# Shaping an antibody Fv against a bacterial cold-shock protein

Our target is a bacterial cold-shock protein: MATGTVKWFNASKGFGFIASQDFPKDVFVHITAVKNAGLETLEEGQMVEFDAEPDRKDPSRTSAQNLKAI

Our starting Fv, with its heavy (H:) and light (L:) chains each numbered sequentially, is: VH: EVQLVQSGAEVKKPGASVKVSCKASGYILTKHFMHWVRQAPGQGLEWIGYINPGNGLATYRRKFQGRVTMTADTSTSTVYMELSSLRSEDTAVYYCARRLSGSSSELFAYWGQGTLVTVSS VL: DVQVTQSPSSLSASVGDRVTITCRSSQSLTSEFGMNLLSWYLHKPGKAPQLLIYEASTRASGVPDRFSGSGSGTDFTLTISSLQPEDFATYYCQQSWDTPLTFGQGTKVEIK

Predicted complex (target, then binder):
């Protein structure tokens, strides 16, 4: 699992980004992953743990899965 | 009211370093990332990178990697950007900027007044 | 890296004219949920840039309704319906889809 800090998340639009030292680009996060973690939203500056996987729509980008608030 | 107040203009020689400060007020510094953007004379806006003041970690545009260091001092609500090994093409106005709360993406609603850095022999 | 290119690079116009500026991205800026990660700024010498439009079409607080944005995918437009004296400035589009964040080269709107 990697760790990061939420850069921004818009629950009404359904996505956001996490900044992580483990990745050169910001990590994409879907609302689906947020809801699967039992959360309604994420706040800028919130710290999270996550598993990284290539994004299906842009494989050069990383997506977060298995989120956990910390 | 959110305000970003930057340090004053600097004149530097090639090879030197410059450290520009950005003092934030009207919000808690650690709640928002701080970005830096510059504009050289006759050029467009160029994003440099950002820092997370909450953990001190920064991300830099590749062309600045190795020459730029961003830091934050939460006790004074101030972020800093240091650019080393200055060249004449680094002559620019440097801005700190913060995103609009409650919006999506990196869209800068709050800007410092700008700091002119002049690099000349 | 995502690149955005503006057209035209400069234009001359009179007060009251309708002005249109385009921004083209090297890849789609539209999310799978239909949000467009494209912003527009106004910049005058000696002043900080001013956010005008975000999410392609949403006016920022305090921005007059003569400014409007439209577009999706790779093509976006800023329109000034009736140019005012304070609107002579340089305009920038900016993508926020991916880092590095990138700005268009600018469109200078000059008095005719």
């Amino acid at each position: 699992m990697a760790t990061g800090t939420v850069k921004w998340f818009n629950a009404s639009k359904g996505f956001g980004f996490i900044a992580s030292q483990d990745f050169p680009k910001d990590v994409f996060v879907h609302i689906t992953a947020v809801k699967n973690a039992g959360l309604e939203t994420l706040e800028e500056g919130q710290m999270v743990e996550f598993d990284a996987e290539p994004d299906r729509k842009d494989p050069s980008r990383t997506s977060a899965q298995n989120l956990k608030a910390i | 009211e959110v305000q970003l107040v930057q340090s004053g203009a600097e004149v530097k020689k090639p090879g030197a370093s410059v450290k520009v400060s950005c003092k934030a007020s009207g919000y808690i510094l650690t709640k928002h990332f701080m970005h830096w953007v510059r504009q050289a004379p006759g050029q467009g806006l160029e994003w440099i990178g950002y820092i997370n003041p909450g953990n001190g970690l920064a991300t830099y545009r590749r062309k600045f990697q190795g020459r730029v260091t961003m830091t934050a001092d939460t006790s004074t609500s101030t972020v800093y950007m240091e650019l080393s090994s200055l060249r004449s093409e680094d002559t620019a106005v440097y801005y700190c900027a913060r995103r609009l709360s409650g919006s999506s993406s990196e869209l800068f609603a709050y800007w410092g007044q700008g700091t002119l850095v002049t690099v000349s022999s | 890296d995502v690149q955005v290119t503006q057209s035209p690079s400069s234009l001359s116009a009179s007060v009251g004219d309708r002005v249109t500026i385009t921004c083209r991205s090297s890849q789609s800026l539209t999310s799978e949920f239909g949000m467009n990660l494209l912003s527009w700024y106004l910049h005058k010498p000696g002043k900080a840039p001013q956010l005008l439009i975000y999410e392609a079409s949403t006016r920022a607080s305090g921005v007059p309704d003569r400014f409007s944005g439209s577009g999706s995918g790779t093509d976006f437009t800023l329109t000034i319906s009736s140019l005012q004296p304070e609107d002579f400035a340089t305009y920038y589009c900016q993508q926020s889809w991916d880092t590095p964040l990138t700005f268009g080269q600018g469109t200078k709107v000059e008095i005719k």

Every structure and outcome I describe is a computed prediction, and none is a measurement.

## Round 1: L:F33Y

Variant L:F33Y behaves, in the prediction, as a binder about equivalent to the starting design. In CDR-L1, L:F33 rests against the target's F15 and H30. Tyrosine keeps both contacts, reaches target F28 and adds a hydrogen bond to H30. Perhaps that bond merely replaces one with water. The start remains the running best.

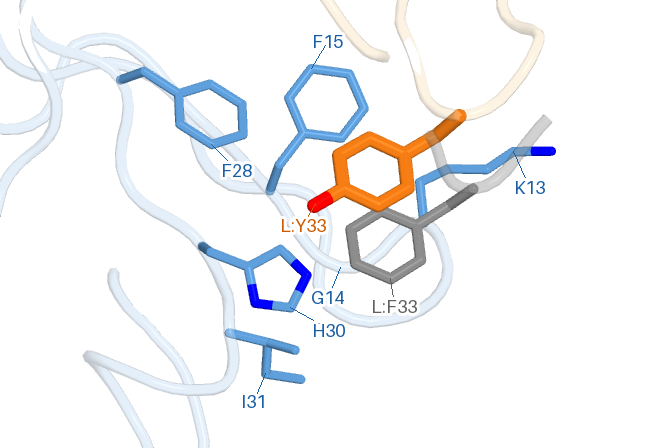
L:F33Y near target F15, F28 and H30, with the old side chain gray, the new one orange and the target's residues blue. Throughout, dashed lines are the polar contacts of just the one model drawn; the text follows the consensus of the predictions, so the two can differ.

## Round 2: L:M35Y

As far as predicted binding goes, L:M35Y is neutral. This CDR-L1 methionine lies against target K13 and F15, and tyrosine keeps only K13. Elsewhere, H:S104 and L:E55 engage that same lysine, and the H:G102 backbone hydrogen-bonds to target N10. The gains and the loss seem to cancel, so the methionine stays.

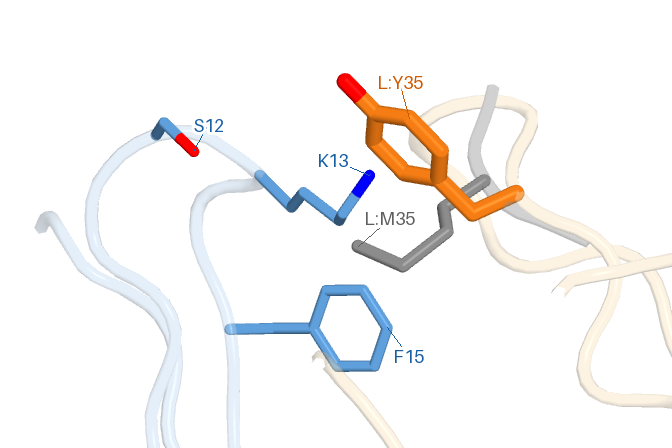
L:M35Y beside target S12, K13 and F15.

## Round 3: H:Y50F

Carrying H:Y50F, the binder is expected to attach about as firmly as before. Removing the hydroxyl from this CDR-H2 residue costs a hydrogen bond to target D26, while the ring still leans on target K7. I infer that the bond is worth little here. The running best is unchanged.

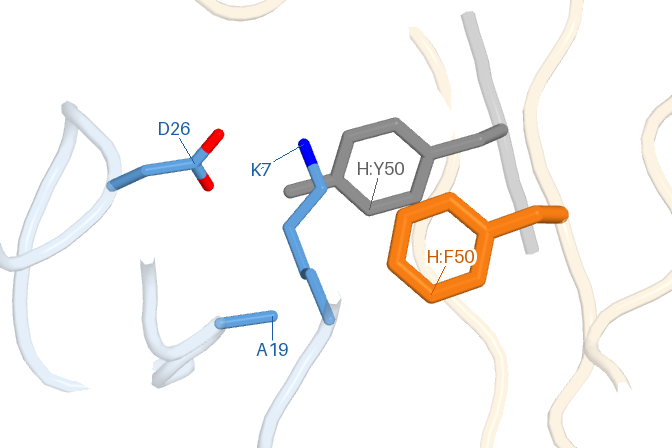
H:Y50F with target K7, A19 and D26.

## Round 4: H:L57V/L:F33Y

The way I read the prediction, H:L57V/L:F33Y is a non-event for binding. In CDR-H2, the shorter valine touches target Q21 just as leucine does. L:Y33 keeps the phenylalanine's contacts with target F15 and H30, and again hydrogen-bonds to H30 without evident benefit. Neither mutation is kept.

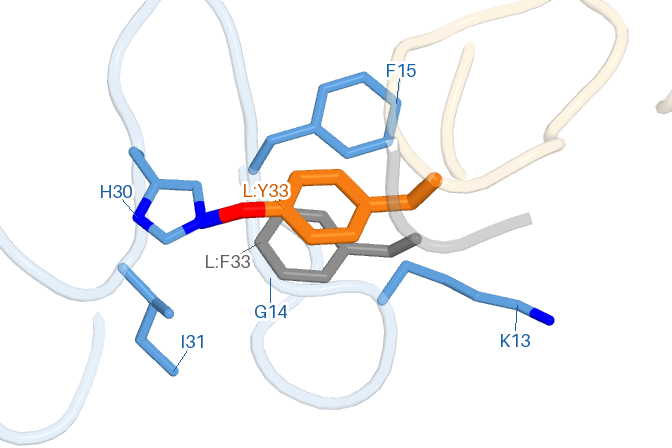
L:F33Y among target K13, F15, H30 and I31.

## Round 5: H:F33L/L:E32Y

If the binder is given H:F33L/L:E32Y, it is predicted to bind better. In CDR-L1, L:E32 contacts only target K57. Tyrosine spreads across target F28, D55, K57 and R61 and hydrogen-bonds to D55. A neutral ring plausibly suits this mixed aromatic and charged surface better than an acid does.

In CDR-H1, H:L33 gives up the phenylalanine's contacts with target T5, K7 and A19, settling against target E44 and keeping its backbone hydrogen bond there. H:Y50, H:N55 and H:L57 also lose contacts, while H:N52, H:G102 and L:W97 gain them with target G45, N10 and R61, respectively. This round alone cannot divide the credit, and both mutations enter the running best.

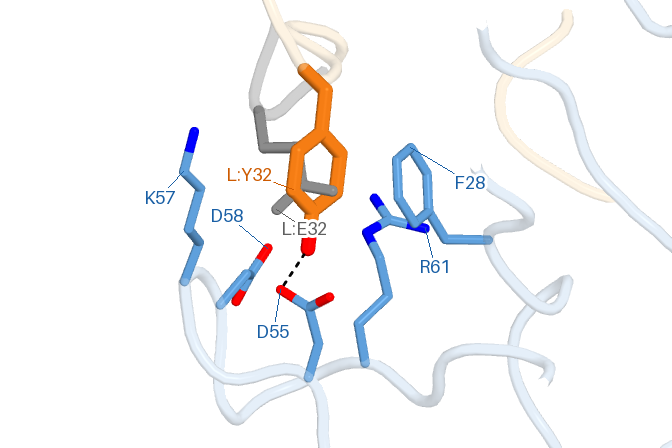
L:E32Y with target F28, D55, K57 and R61, the old binder laid onto the new pose.

## Round 6: H:H32I

Predicted binding after H:H32I is far weaker. This CDR-H1 histidine sits against target E44 and hydrogen-bonds to it, which an isoleucine side chain cannot do. The variant cannot be placed on the target with confidence, so I have no new contacts to describe, but I suspect E44 needs its polar partner. We keep the histidine.

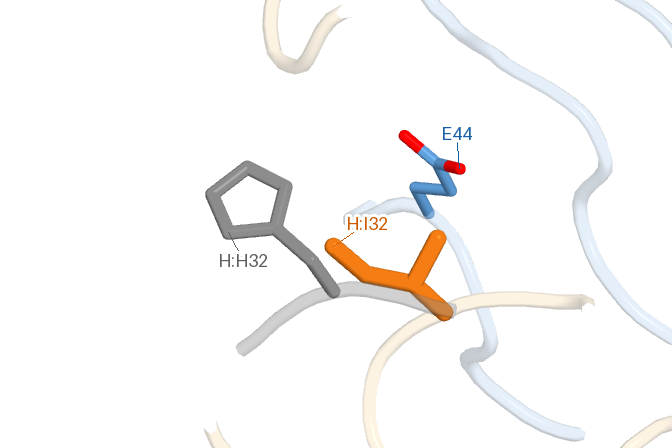
H:H32I next to target E44.

## Round 7: L:S31D/L:M35K

Variant L:S31D/L:M35K is modelled as a severely compromised binder. In the running best, these CDR-L1 residues face an aromatic patch: L:S31 grazes target F15 and F17, and L:M35 lies on target K13 and F15. The variant yields no reliable bound arrangement. Charges beside those rings, or a lysine near K13, could be costly, though I cannot say which mutation is responsible. Both are dropped.

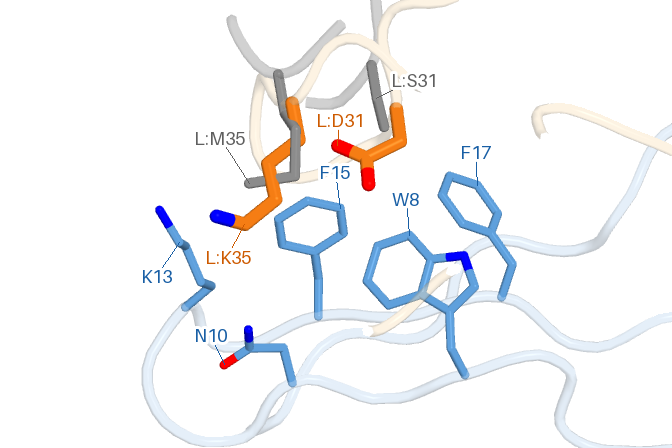
L:S31D/L:M35K near target K13, F15 and F17, the variant laid onto the earlier design's pose.

## Round 8: H:G54R

For binding the target, H:G54R is computed to be highly beneficial. The glycine in CDR-H2 makes no lasting contact. Arginine reaches out to form a salt bridge with target E43 and lies along target G45 and Q46. With a single mutation, the credit is clear, and the likely reason is a long, positive side chain meeting an acidic loop. This becomes the running best.

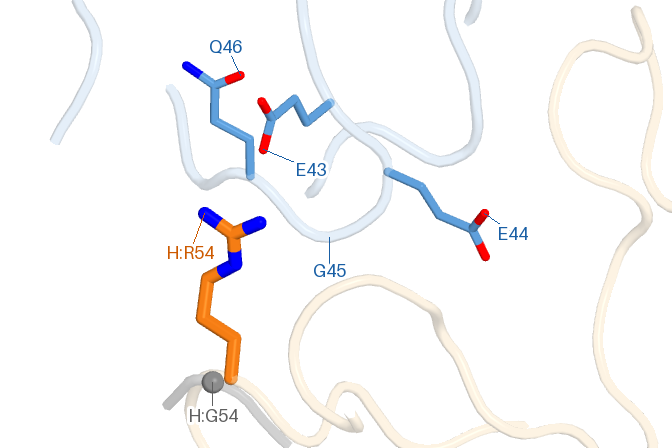
H:G54R with target E43, E44, G45 and Q46.

## Round 9: L:L37F/L:W97L

With L:L37F/L:W97L, the binder is expected to attach more firmly. L:L37 in CDR-L1 has no consistent contact, whereas phenylalanine meets target W8, F15 and F17. Such exposed rings make natural partners for another ring. In CDR-L3, L:W97 lies against target R61 and makes a backbone hydrogen bond to it, while leucine only brushes it.

Meanwhile, L:Y32 gains a hydrogen bond to R61, H:S105 meets W8, and H:S104 contacts target K13 as L:M35 leaves it. The aromatic cluster is a tempting explanation, but neither mutation is tested alone. Both are carried forward.

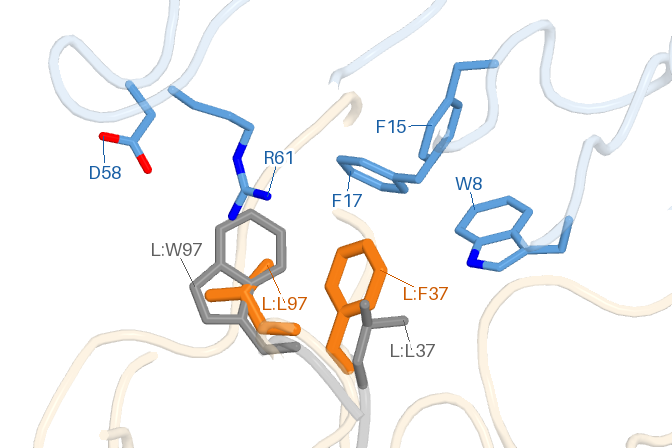
L:L37F/L:W97L with target W8, F15, F17 and R61.

## Round 10: L:Y32E

As I see it, L:Y32E is a predicted loss for binding. By now L:Y32 covers target F15, F17, F28, D55, K57 and R61, with hydrogen bonds to D55 and R61. Glutamate holds only K57 and brings its negative charge close to D55. L:D98 also loses its salt bridge to target K25. This reversal isolates the tyrosine's value, which probably reflects both broad packing and the absence of repulsion. The tyrosine stays.

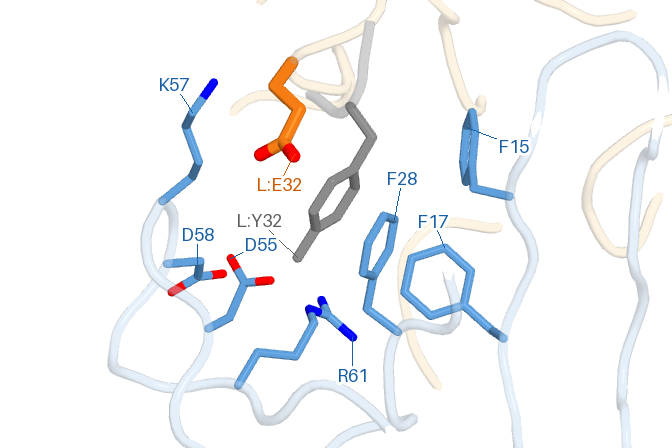
L:Y32E among target F15, F17, F28, D55, K57 and R61.

## Round 11: H:L33F/H:R54Q

Given H:L33F/H:R54Q, the binder will likely bind worse, according to the prediction. H:F33 keeps the leucine's hold on target E44 and adds target T5, K7 and G45. But H:Q54 loses the salt bridge to target E43 and scarcely reaches G45, and H:N52 loses its hydrogen bond to the G45 backbone. Round 8 makes me suspect the missing arginine, although the pair cannot prove it. The running best stands.

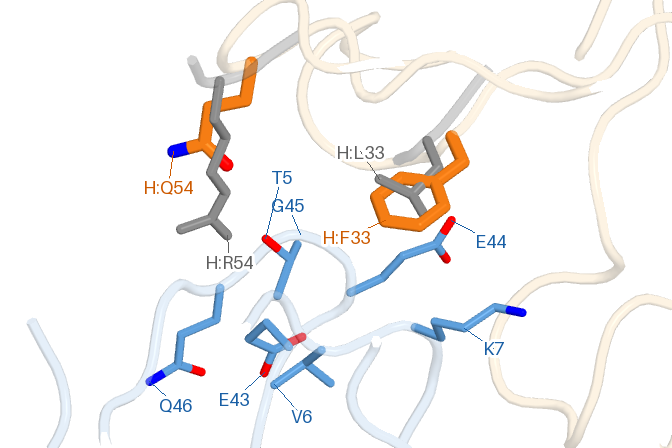
H:L33F/H:R54Q with target T5, K7, E43, E44, G45 and Q46.

## Round 12: L:F33Y/L:T99G

Computed binding after L:F33Y/L:T99G is about the same. L:Y33 keeps target F15, touches target K57 and trades packing against target H30 for a hydrogen bond, while L:F37 slips off F15. In CDR-L3, glycine removes only the threonine's faint contacts with target K7 and D26. Once more, either ring seems acceptable at L:33. Neither mutation is adopted.

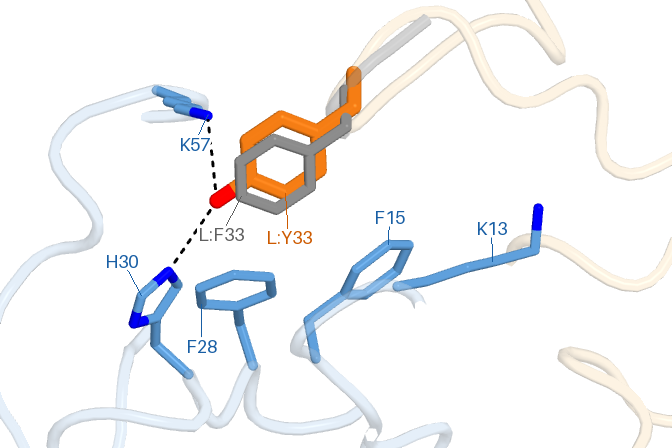
L:F33Y beside target F15, H30 and K57.

## Round 13: L:Y32I/L:T99Y

Variant L:Y32I/L:T99Y behaves as a much poorer binder in the model. Isoleucine touches only target K57 and D58, giving up the tyrosine's aromatic neighbors and hydrogen bonds. L:Y99 gains a firmer contact with target K7, but H:S104 and H:S105 come away from target K13 and W8, respectively. Losing L:Y32 probably matters, and the bulk at L:99 may add to the cost. We keep neither.

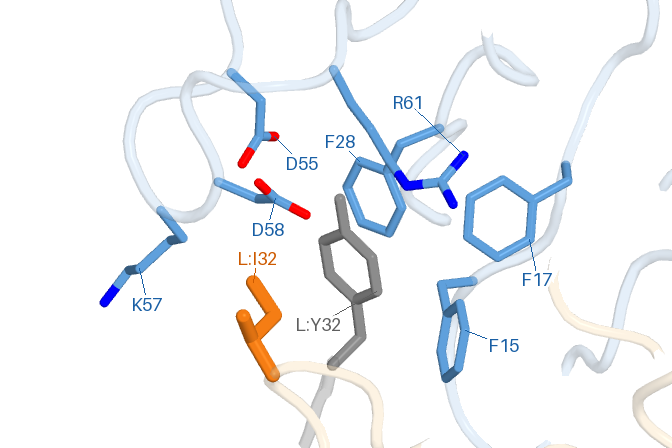
L:Y32I with target F28, D55, K57, D58 and R61.

## Round 14: L:Y32D/L:L97E

As far as modelled binding goes, L:Y32D/L:L97E is detrimental. L:E97 turns a glancing contact with target R61 into a salt bridge. However, L:D32 retains only target K57 and sits near the like-charged target D55, while L:F33, L:F37 and H:S105 each lose some packing. The new salt bridge apparently cannot make up for all that, and the pair is set aside.

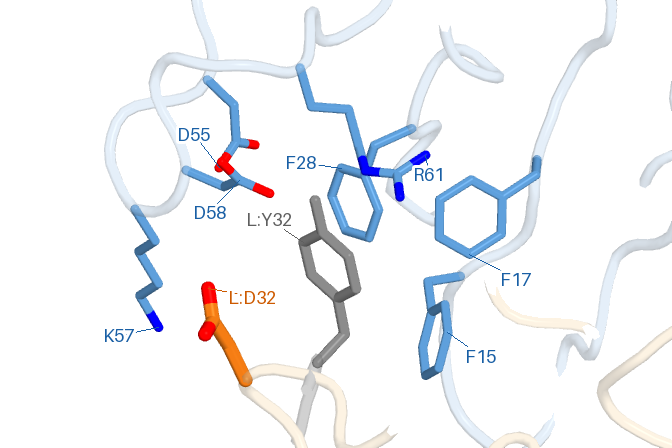
L:Y32D near target F28, D55, K57 and R61.

## Round 15: H:S103Y/H:S105T

Carrying H:S103Y/H:S105T, the binder is predicted to attach less firmly. Both positions are in CDR-H3. H:S103 skims target W8 and N10, and tyrosine skims only N10. At H:105, threonine rests on W8 just as serine does. These small differences don't explain the decline. Both serines remain.

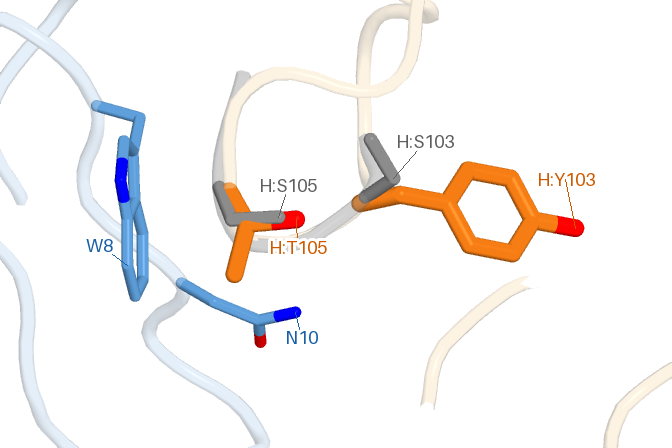
H:S103Y/H:S105T beside target W8 and N10.

## Round 16: L:M35D

On my reading, L:M35D is a loss for computed binding. Aspartate keeps the methionine's contact with target F15 and even forms a salt bridge with target K13. Yet H:S104 leaves K13, H:S105 leaves target W8, and L:Y32 leaves F15. I infer that a charge here unsettles the surrounding packing, which would fit the uncharged tyrosine being tolerated in round 2 and the lysine-bearing pair faring badly in round 7. The methionine is retained.

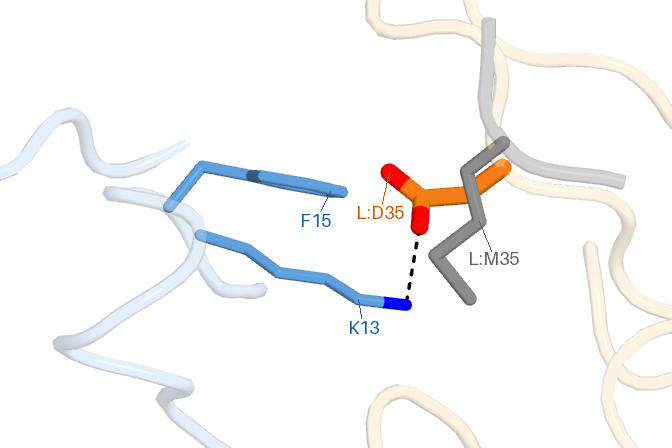
L:M35D with target K13 and F15.

## Round 17: H:S104I/L:Y32D

If the binder receives H:S104I/L:Y32D, it is expected to bind worse. In CDR-H3, isoleucine lies against target W8, N10 and K13 but lacks the serine's hydrogen bond to N10. L:D32 again shrinks the tyrosine's broad footprint to target K57 and approaches the acidic target D55. Either mutation could contribute, and neither is carried forward.

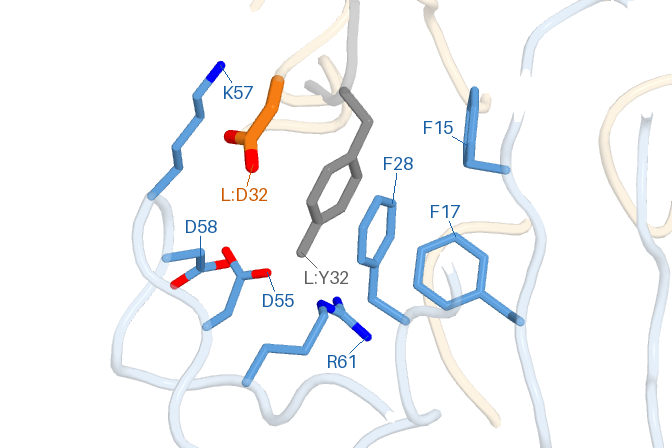
L:Y32D among target F15, F17, F28, D55 and K57.

## Round 18: L:Y32L/L:T99R

Modelled binding after L:Y32L/L:T99R is weaker. Of the tyrosine's partners, leucine keeps only target K57, which suggests that hydrophobicity alone is not enough there. Where threonine makes only light contact, L:R99 forms a salt bridge with target D26 but also comes near the positive target K7. L:D98 loses its salt bridge to target K25 as well. The running best holds.

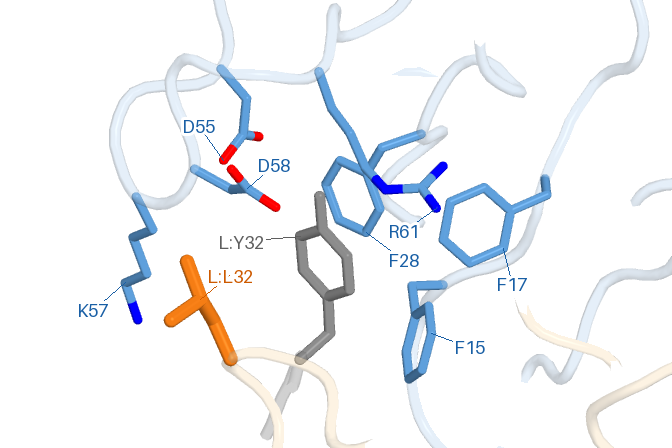
L:Y32L with target F28, D55, K57 and R61.

## What this target wants from a binder

The best design overall comes from round 9. It carries H:F33L/H:G54R/L:E32Y/L:L37F/L:W97L and is predicted to bind far better than the start, with a confidently modelled interface.

Here is its sequence: VH: EVQLVQSGAEVKKPGASVKVSCKASGYILTKHLMHWVRQAPGQGLEWIGYINPRNGLATYRRKFQGRVTMTADTSTSTVYMELSSLRSEDTAVYYCARRLSGSSSELFAYWGQGTLVTVSS VL: DVQVTQSPSSLSASVGDRVTITCRSSQSLTSYFGMNFLSWYLHKPGKAPQLLIYEASTRASGVPDRFSGSGSGTDFTLTISSLQPEDFATYYCQQSLDTPLTFGQGTKVEIK

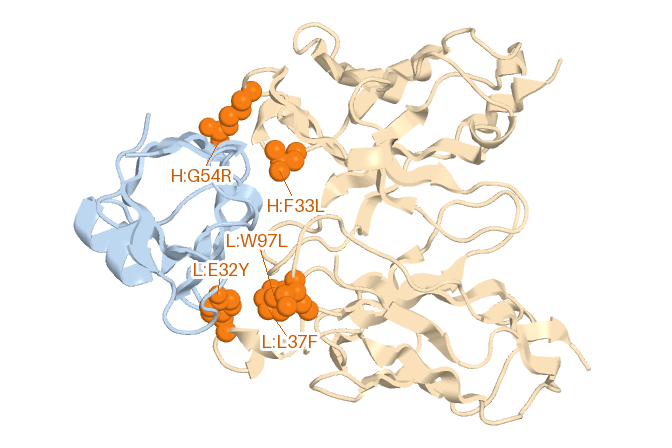
The whole final complex, with the target pale blue, the binder pale orange and side chains that differ from the start as orange spheres.

So what should you take away? First, the predictions favor aromatic and nonpolar side chains over the target's exposed rings. The clearest case is tyrosine at L:32, which spans target F15, F17 and F28 while hydrogen-bonding to target D55 and R61. Around it sit L:F37, L:M35 and L:F33, where tyrosine does about as well.

Second, they favor positive and hydrogen-bonding partners for the target's acidic loop. H:R54 and H:K31 pair with target E43, H:R99 and H:H32 hold target E44 with help from the H:L33 backbone, and H:N52 bonds to the backbone of target G45. Small serines in CDR-H3 fit beside target W8 and N10, while H:E106, L:E55 and L:D98 form salt bridges with target K7, K13 and K25, respectively.

Finally, the predictions disfavor variants with an acidic or aliphatic residue at L:32, a charge at L:35, isoleucine at H:32, or larger replacements for the CDR-H3 serines, though much of that evidence comes from paired mutations. A new salt bridge is no guarantee either: the predictions favor it here when the packing around it survives.